# Fitting a nanobody to a TraR/DksA family protein

This site asks a binder to cover greasy side chains while accommodating the charges around them. Helices rich in lysine and arginine lie beside loops that mix isoleucine and valine with acidic residues. The target is a TraR/DksA family transcriptional regulator from Gammaproteobacteria.

Target sequence: MQPDKIIQFRKQLIALKEDLISVLASTANEIKPVVLDQAAVGRVSRVDAMQIQQMALESSRRRERRLISVEQALKRLEKQIYGICVDCDEDINVHRLEIDPTAIRCIKCAQVLSL

Starting nanobody: QVQLQESGGGLVAAGGSLRLSCAASGNGYRIAVAGWYRQAPGKERELVASIITKRNTNYADSVKGRFTISRDNAKNTVYLAMASLKPEDTAVYYCAADFYDLGGGPDIVPLYPSYWGQGTQVTVSS

Backbone model:
């Protein structure tokens, strides 16, 4: 992989890491348990509040998983193994890395795991 | 769980060759990173060679050009091909590795070994 592409991906990953940390910190209150007063809240209103909490928890979990992937990609850059598929050892297409700089598998190996 | 088993050690004359194998047991796990270490009597264990990908290998200066580390993902096995062996290569050779779960959740792939084999003796006679 060309050195200017490595610099580009490192900058993208650092920026993404900082964005994810910021969003996780700013939305921490949304994942706290919802306190429901059954005397003041109807059955439908309670279901709606719990559904909103579940969507926030799912979004937070997705962001946490993505942060783990970003941190791993940065470690792979440090080890000079970024852009090499962990399964087959072939180069990951640069276009795939431009779409998802956290990819650790080429498209072929990723499709095998999806099966 | 996952275990490492070294094989291929033995007695060989100086100038000879040996191939060490380190097979990982355990379904659903693949070697993420591996290395060979050696310990001669009265000396500290030292890194001989390490591998993360087929193209990311590292060697101790004392073995460069004579030893080759490689891996076979289908067999979940790491090898150390030793050529031009010298009496000073005499030691117990240990495989060290770590693994990742092929069917697991987040793609966390270790970069440092955490598991050790039992060791295999290599003796090079003059």
């Amino acid at each position: 992989m060309q050195p200017d592409k490595i610099i580009q991906f490192r900058k993208q990953l650092i920026a993404l890491k900082e964005d994810l940390i910021s969003v996780l910190a700013s939305t921490a209150n949304e994942i706290k348990p919802v306190v429901l007063d059954q005397a003041a809240v109807g059955r439908v209103s309670r279901v709606d509040a719990m559904q909103i909490q579940q969507m926030a928890l799912e979004s937070s979990r997705r962001r946490e998983r993505r942060l783990i992937s970003v941190e791993q990609a940065l470690k792979r850059l440090e080890k000079q193994i970024y852009g090499i598929c962990v399964d087959c050892d072939e180069d990951i297409n640069v276009h795939r890395l431009e779409i998802d700089p956290t990819a650790i598998r080429c498209i072929k190996c990723a499709q095998v795991l999806s099966l | 769980q996952v275990q490492l088993q070294e094989s291929g050690g033995g007695l060989v004359a100086a100038g000879g060759s040996l191939r060490l194998s380190c097979a990982a047991s355990g379904n659903g796990y693949r070697i993420a990173v591996a290395g060979w270490y050696r310990q001669a009597p009265g000396k500290e264990r030292e890194l001989v060679a390490s591998i993360i990908t087929k193209r990311n290998t590292n060697y101790a200066d004392s073995v460069k050009g004579r030893f080759t580390i490689s891996r076979d993902n289908a067999k979940n096995t790491v090898y150390l091909a030793m050529a031009s062996l010298k009496p000073e290569d005499t030691a117990v050779y240990y495989c060290a590795a770590d693994f990742y779960d092929l069917g697991g959740g987040p793609d966390i792939v270790p970069l440092y070994p955490s598991y050790w084999g039992q060791g295999t003796q290599v003796t090079v006679s003059s």

Numbering runs sequentially along each chain, with no antibody scheme. Every structure and binding outcome here comes from computation, with nothing measured at the bench. Each round swaps nanobody residues in the reference, the best design so far, which at first is the starting nanobody.

## Round 1: L111D and Y112F

In CDR3, L111 rests against target K75 and K79, and Y112 against K79. Predicted binding under these swaps is impaired. The variant has no reliable pose. Aspartate might seem suited to lysines, but their long carbon stems may favor leucine.

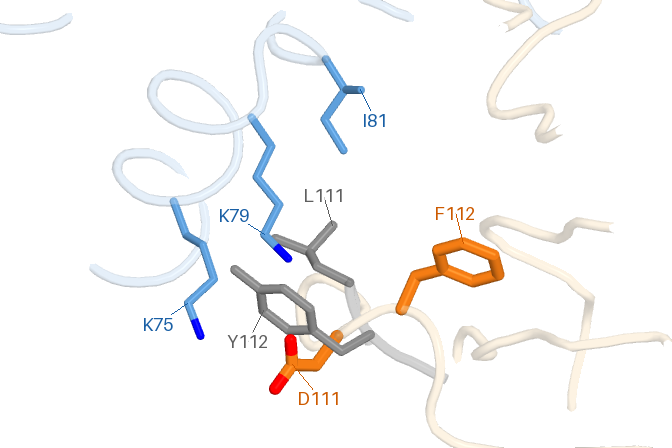
L111D and Y112F near target K75, K79 and I81, with old side chains gray, new ones orange and target residues blue. Each close-up shows one of several predicted models, with close polar atoms joined by dashes; only those that persist from model to model count as bonds in the text.

## Round 2: I108L and V109P

In CDR3, I108 touches target I68, while the V109 backbone hydrogen-bonds to target Q72. It seems from the prediction that this pair is unfavorable to binding. No dependable pose emerges. Proline lacks an amide hydrogen and restricts the backbone, which could disturb the loop.

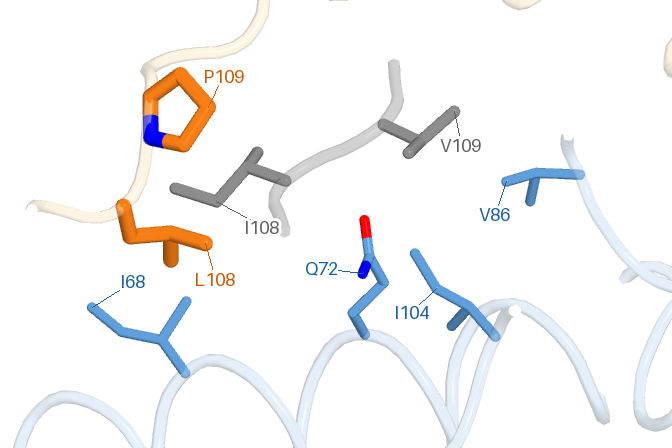
I108L and V109P overlaid on the earlier pose, near target I68, Q72, V86 and I104.

## Round 3: R30N and T53F

R30 in CDR1 forms a salt bridge and a hydrogen bond with target D87, and T53 in CDR2 contacts target I81 and I84. Carrying these swaps, the nanobody is predicted to bind about as well as the reference. Its placement is uncertain, so contacts cannot explain the tie, and the reference stays.

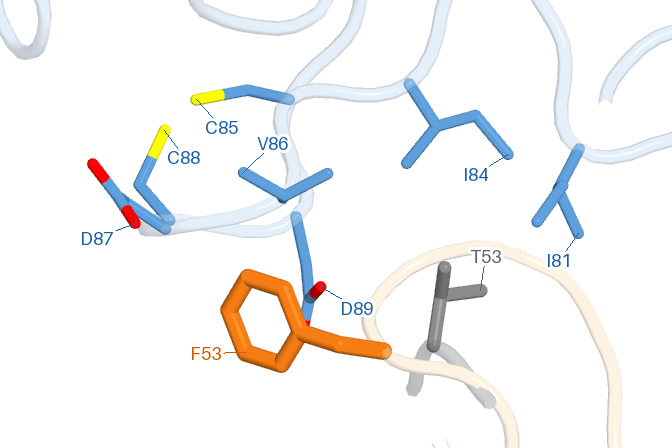
T53F overlaid on the earlier pose, near target I81 and I84 through D89.

## Round 4: R30N and I108W

These swaps replace the partners of target D87 and I68, respectively. The computed verdict is reduced binding. Again the pose is unresolved. Since round 3 also carries R30N, suspicion falls on tryptophan's bulk, though T53F could have masked a cost there.

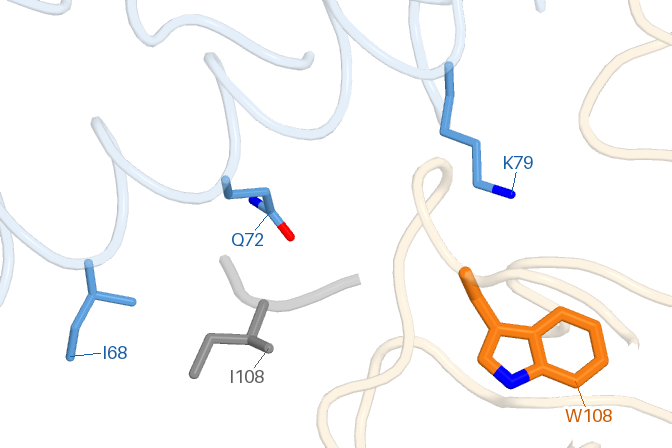
I108W overlaid on the earlier pose, near target I68, Q72 and K79.

## Round 5: L102E and V109S

L102 in CDR3 grazes target D87 and L113, and V109 bonds to target Q72 through its backbone. Modelled binding is impaired. With no trustworthy pose, we can only infer that glutamate is repelled by D87 or that serine gives up useful nonpolar surface.

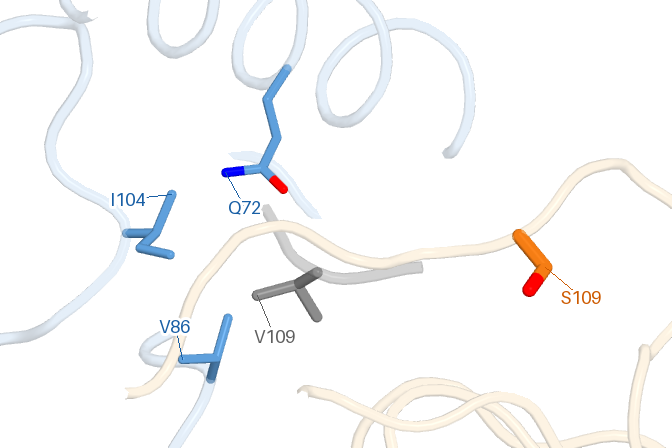
V109S overlaid on the earlier pose, near target Q72, V86 and I104.

## Round 6: T53S and P110I

T53 lies against target I81 and I84, while P110 in CDR3 has no consistent partner. This pair appears highly favorable to predicted binding, and the variant becomes the reference.

The pose shifts. I110 packs against target Q72, and S53 just brushes target D89. Binder R30 gains a hydrogen bond to the target V86 backbone and a salt bridge with D89, and binder V33 meets target I81. Binder K54 and R55 give up some contacts. Removing proline may let CDR3 settle along the helix, but neither swap is tested alone.

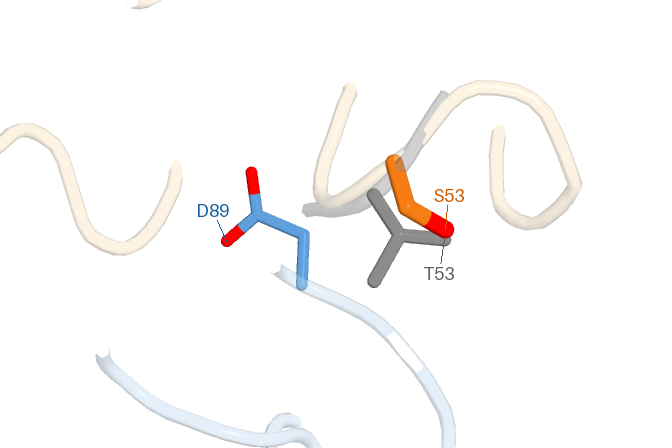
T53S beside target D89, with the old binder overlaid on the new pose.

## Round 7: P106A and L111I

The backbone of CDR3 residue P106 bonds to target R105. L111 now contacts target K75, K79 and I81, with a backbone bond to Q72. With these swaps, the nanobody is expected to be a much weaker binder. Both backbone bonds survive, but I111 trades target I81 for R76. Leucine's shape may be needed to reach I81, or alanine may loosen the loop.

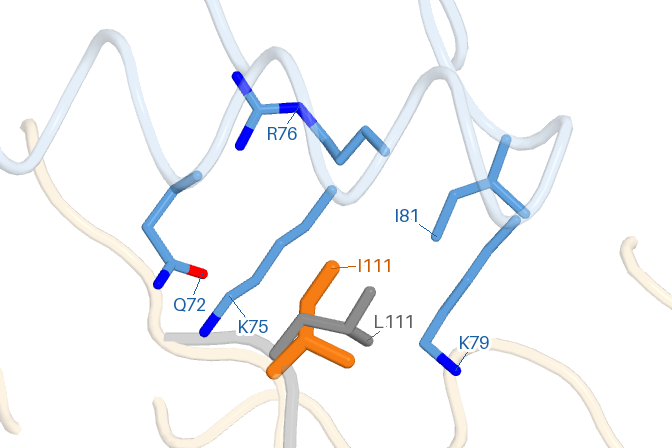
L111I among target Q72, K75, R76, K79 and I81.

## Round 8: N56W and I108A

N56 in CDR2 only skims target I84, whereas I108 sits against target R65 and I68. The predicted verdict is sharply reduced binding. W56 merely grazes target I84 and D91, and A108 has no lasting contact. Alanine is probably too short to cover this patch of helix, and tryptophan offers little in return.

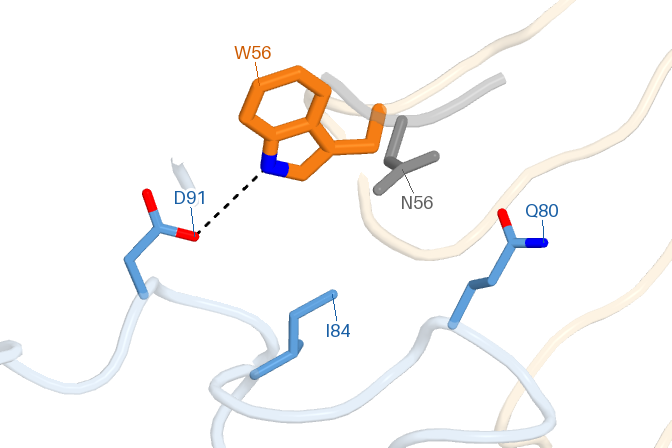
N56W near target Q80, I84 and D91.

## Round 9: S53A and D107K

S53 lightly touches target D89, as CDR3 residue D107 does target S69. Computed binding is preserved, and the reference stays. A53 packs against target I84 and D89, and K107 against target L115. The salt bridge to target E90 passes from binder R55 to K54. These exchanges may simply balance, suggesting that neither the serine hydroxyl nor this acid is essential.

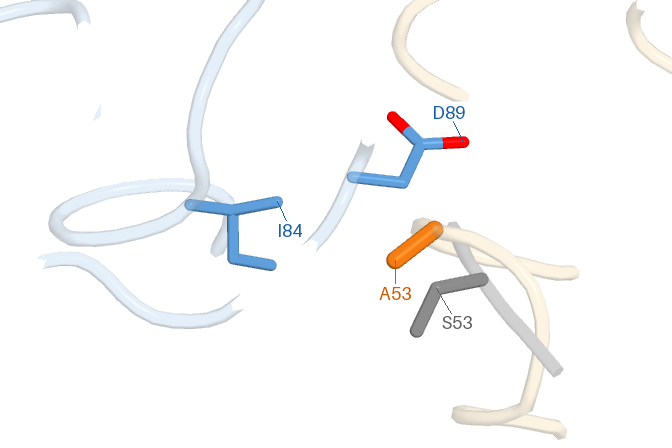
S53A beside target I84 and D89.

## Round 10: I52R and D107N

I52 in CDR2 covers target I81 and I84, and D107 skims target S69. The pair seems unfavorable to modelled binding. R52 bonds to the target K79 backbone and contacts Q80 and I81, but leaves I84, while N107 makes only glancing contacts. Binder K54 gains bonds to target D89 and E90, but binder R30 loses its bonds to D87 and D89. That disruption may outweigh the gains.

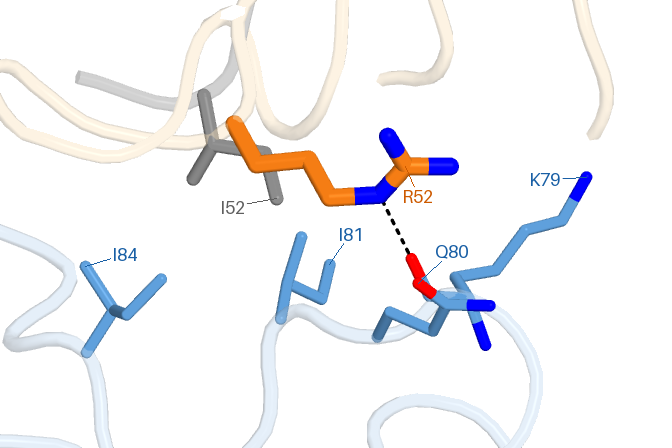
I52R near target K79, Q80, I81 and I84.

## Round 11: R30L and I110R

R30 bonds to the backbone of target V86 and D87 and pairs with D89, while I110 leans on target Q72. Carrying these swaps, the nanobody is predicted to be a weaker binder. R110 still reaches Q72, but L30 only brushes V86. Binder I52 also leaves target I84, and binder D98 loses its packing against target K79. Leucine cannot replace arginine's polar bonds, a plausible cost in this pose, though extra positive charge near the basic helix could also hurt.

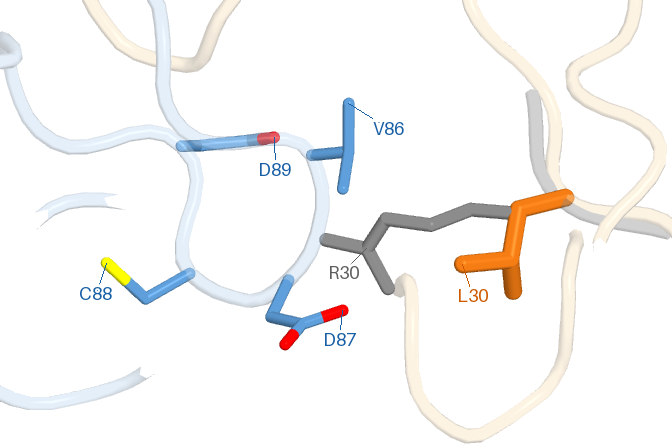
R30L beside target V86, D87, C88 and D89.

## Round 12: R55H and L102Y

R55 in CDR2 forms a salt bridge with target E90, and L102 now has no regular contact. The computed verdict is improved binding, so both swaps enter the reference.

H55 has no stable partner, but Y102 packs against target V86 and hydrogen-bonds to its backbone and to D87. Binder D107 gains a salt bridge with target R65, and L111 replaces binder Y100 against target R76. Tyrosine's ring and hydroxyl plausibly suit this half-greasy, half-polar loop, although R55H may contribute.

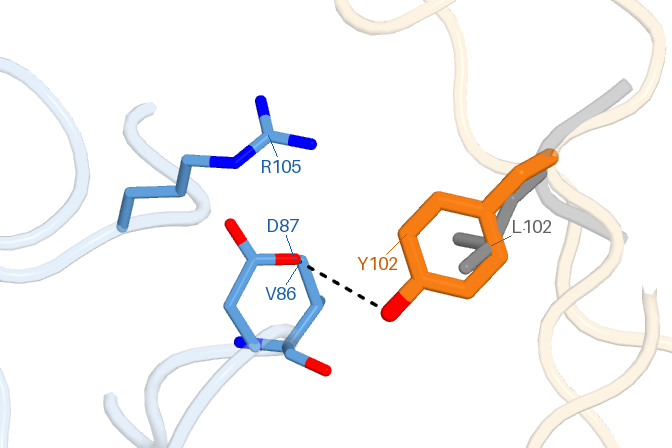
L102Y near target V86, D87 and R105.

## Round 13: D107F and L111T

D107 pairs with target R65, while L111 spans target K75, R76, K79 and I81 and bonds to Q72. Predicted binding is severely impaired. No convincing pose remains. Phenylalanine cannot form the salt bridge, and threonine is probably too short and polar to fill leucine's place.

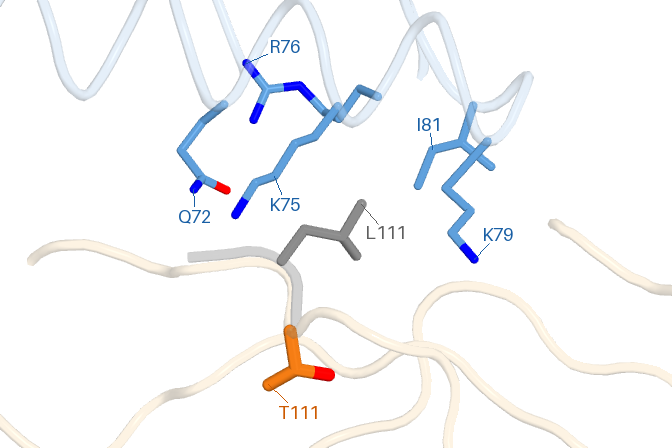
L111T overlaid on the earlier pose, near target Q72, K75, R76, K79 and I81.

## Round 14: V33I and G104L

V33 in CDR1 touches target I81, and G104 in CDR3 has no steady partner. These swaps seem favorable to computed binding, and both are carried forward. I33 still meets I81, and L104 makes no persistent contact. The contacts do not explain the gain, though snugger packing or a stiffer loop could.

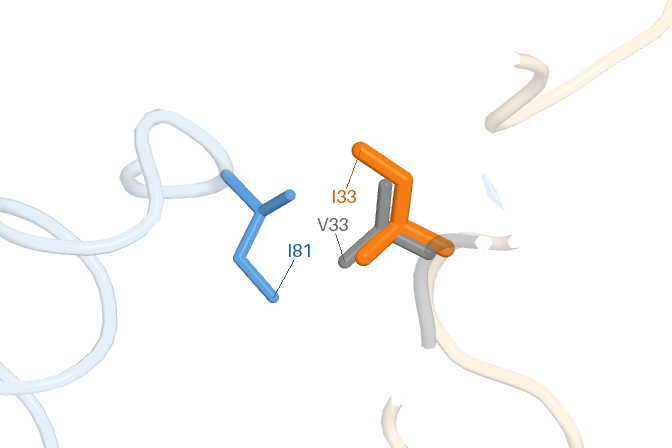
V33I beside target I81.

## Round 15: Y100H and L111Y

Y100 in CDR3 covers target I81 and V86. L111 contacts target K75, R76, K79 and I81, with backbone bonds to Q72 and K75. With this pair, the nanobody is expected to be a far weaker binder. The pose shifts and neither new residue holds a contact. Binder I33 and I52 leave target I81, and binder D98 leaves target K79. Tyrosine may crowd leucine's space, or histidine may be too polar for the greasy patch.

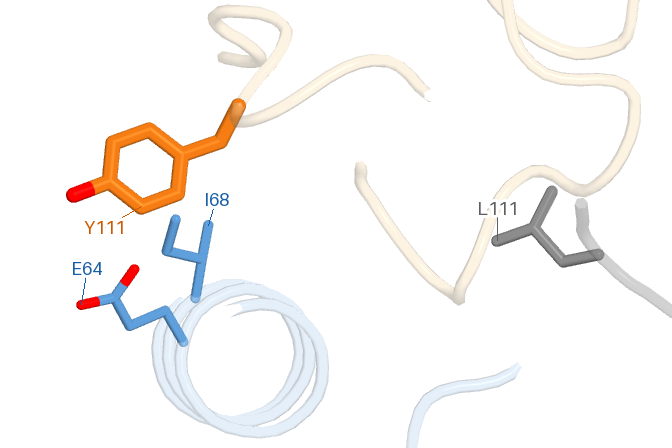
L111Y with target E64 and I68, and the old binder overlaid on the new pose.

## What this target wants

The best design comes from round 14 and carries V33I, T53S, R55H, L102Y, G104L and P110I. It has a confidently modelled interface and is predicted to bind far better than the starting nanobody.

Final nanobody: QVQLQESGGGLVAAGGSLRLSCAASGNGYRIAIAGWYRQAPGKERELVASIISKHNTNYADSVKGRFTISRDNAKNTVYLAMASLKPEDTAVYYCAADFYDYGLGPDIVILYPSYWGQGTQVTVSS

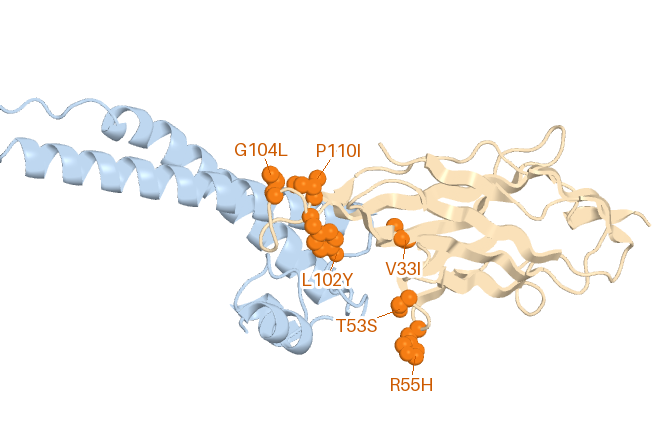
The final complex, with the target pale blue, the binder pale orange and side chains that differ from the start as orange spheres.

The predictions favor nonpolar cover around target I81, supplied by binder I33, I52, Y100 and L111. Along the helix, they favor mid-sized aliphatic side chains at binder positions 108 to 111, with backbone hydrogen bonds from V109 and L111. Every variant replacing L111 or I108 fares worse, though each carries a second swap.

At the target's V86 to D89 loop, the predictions favor hydrogen-bond donors and positive charge, from binder R30, Y102 and framework R71, beside a small residue at 53. Binder D98 supplies a counter-charge for target K79.

The changes to avoid, on these predictions, are shrinking or greatly enlarging 108, making 111 polar or aromatic, putting proline at 109, and placing charge at 52 or an acid at 102.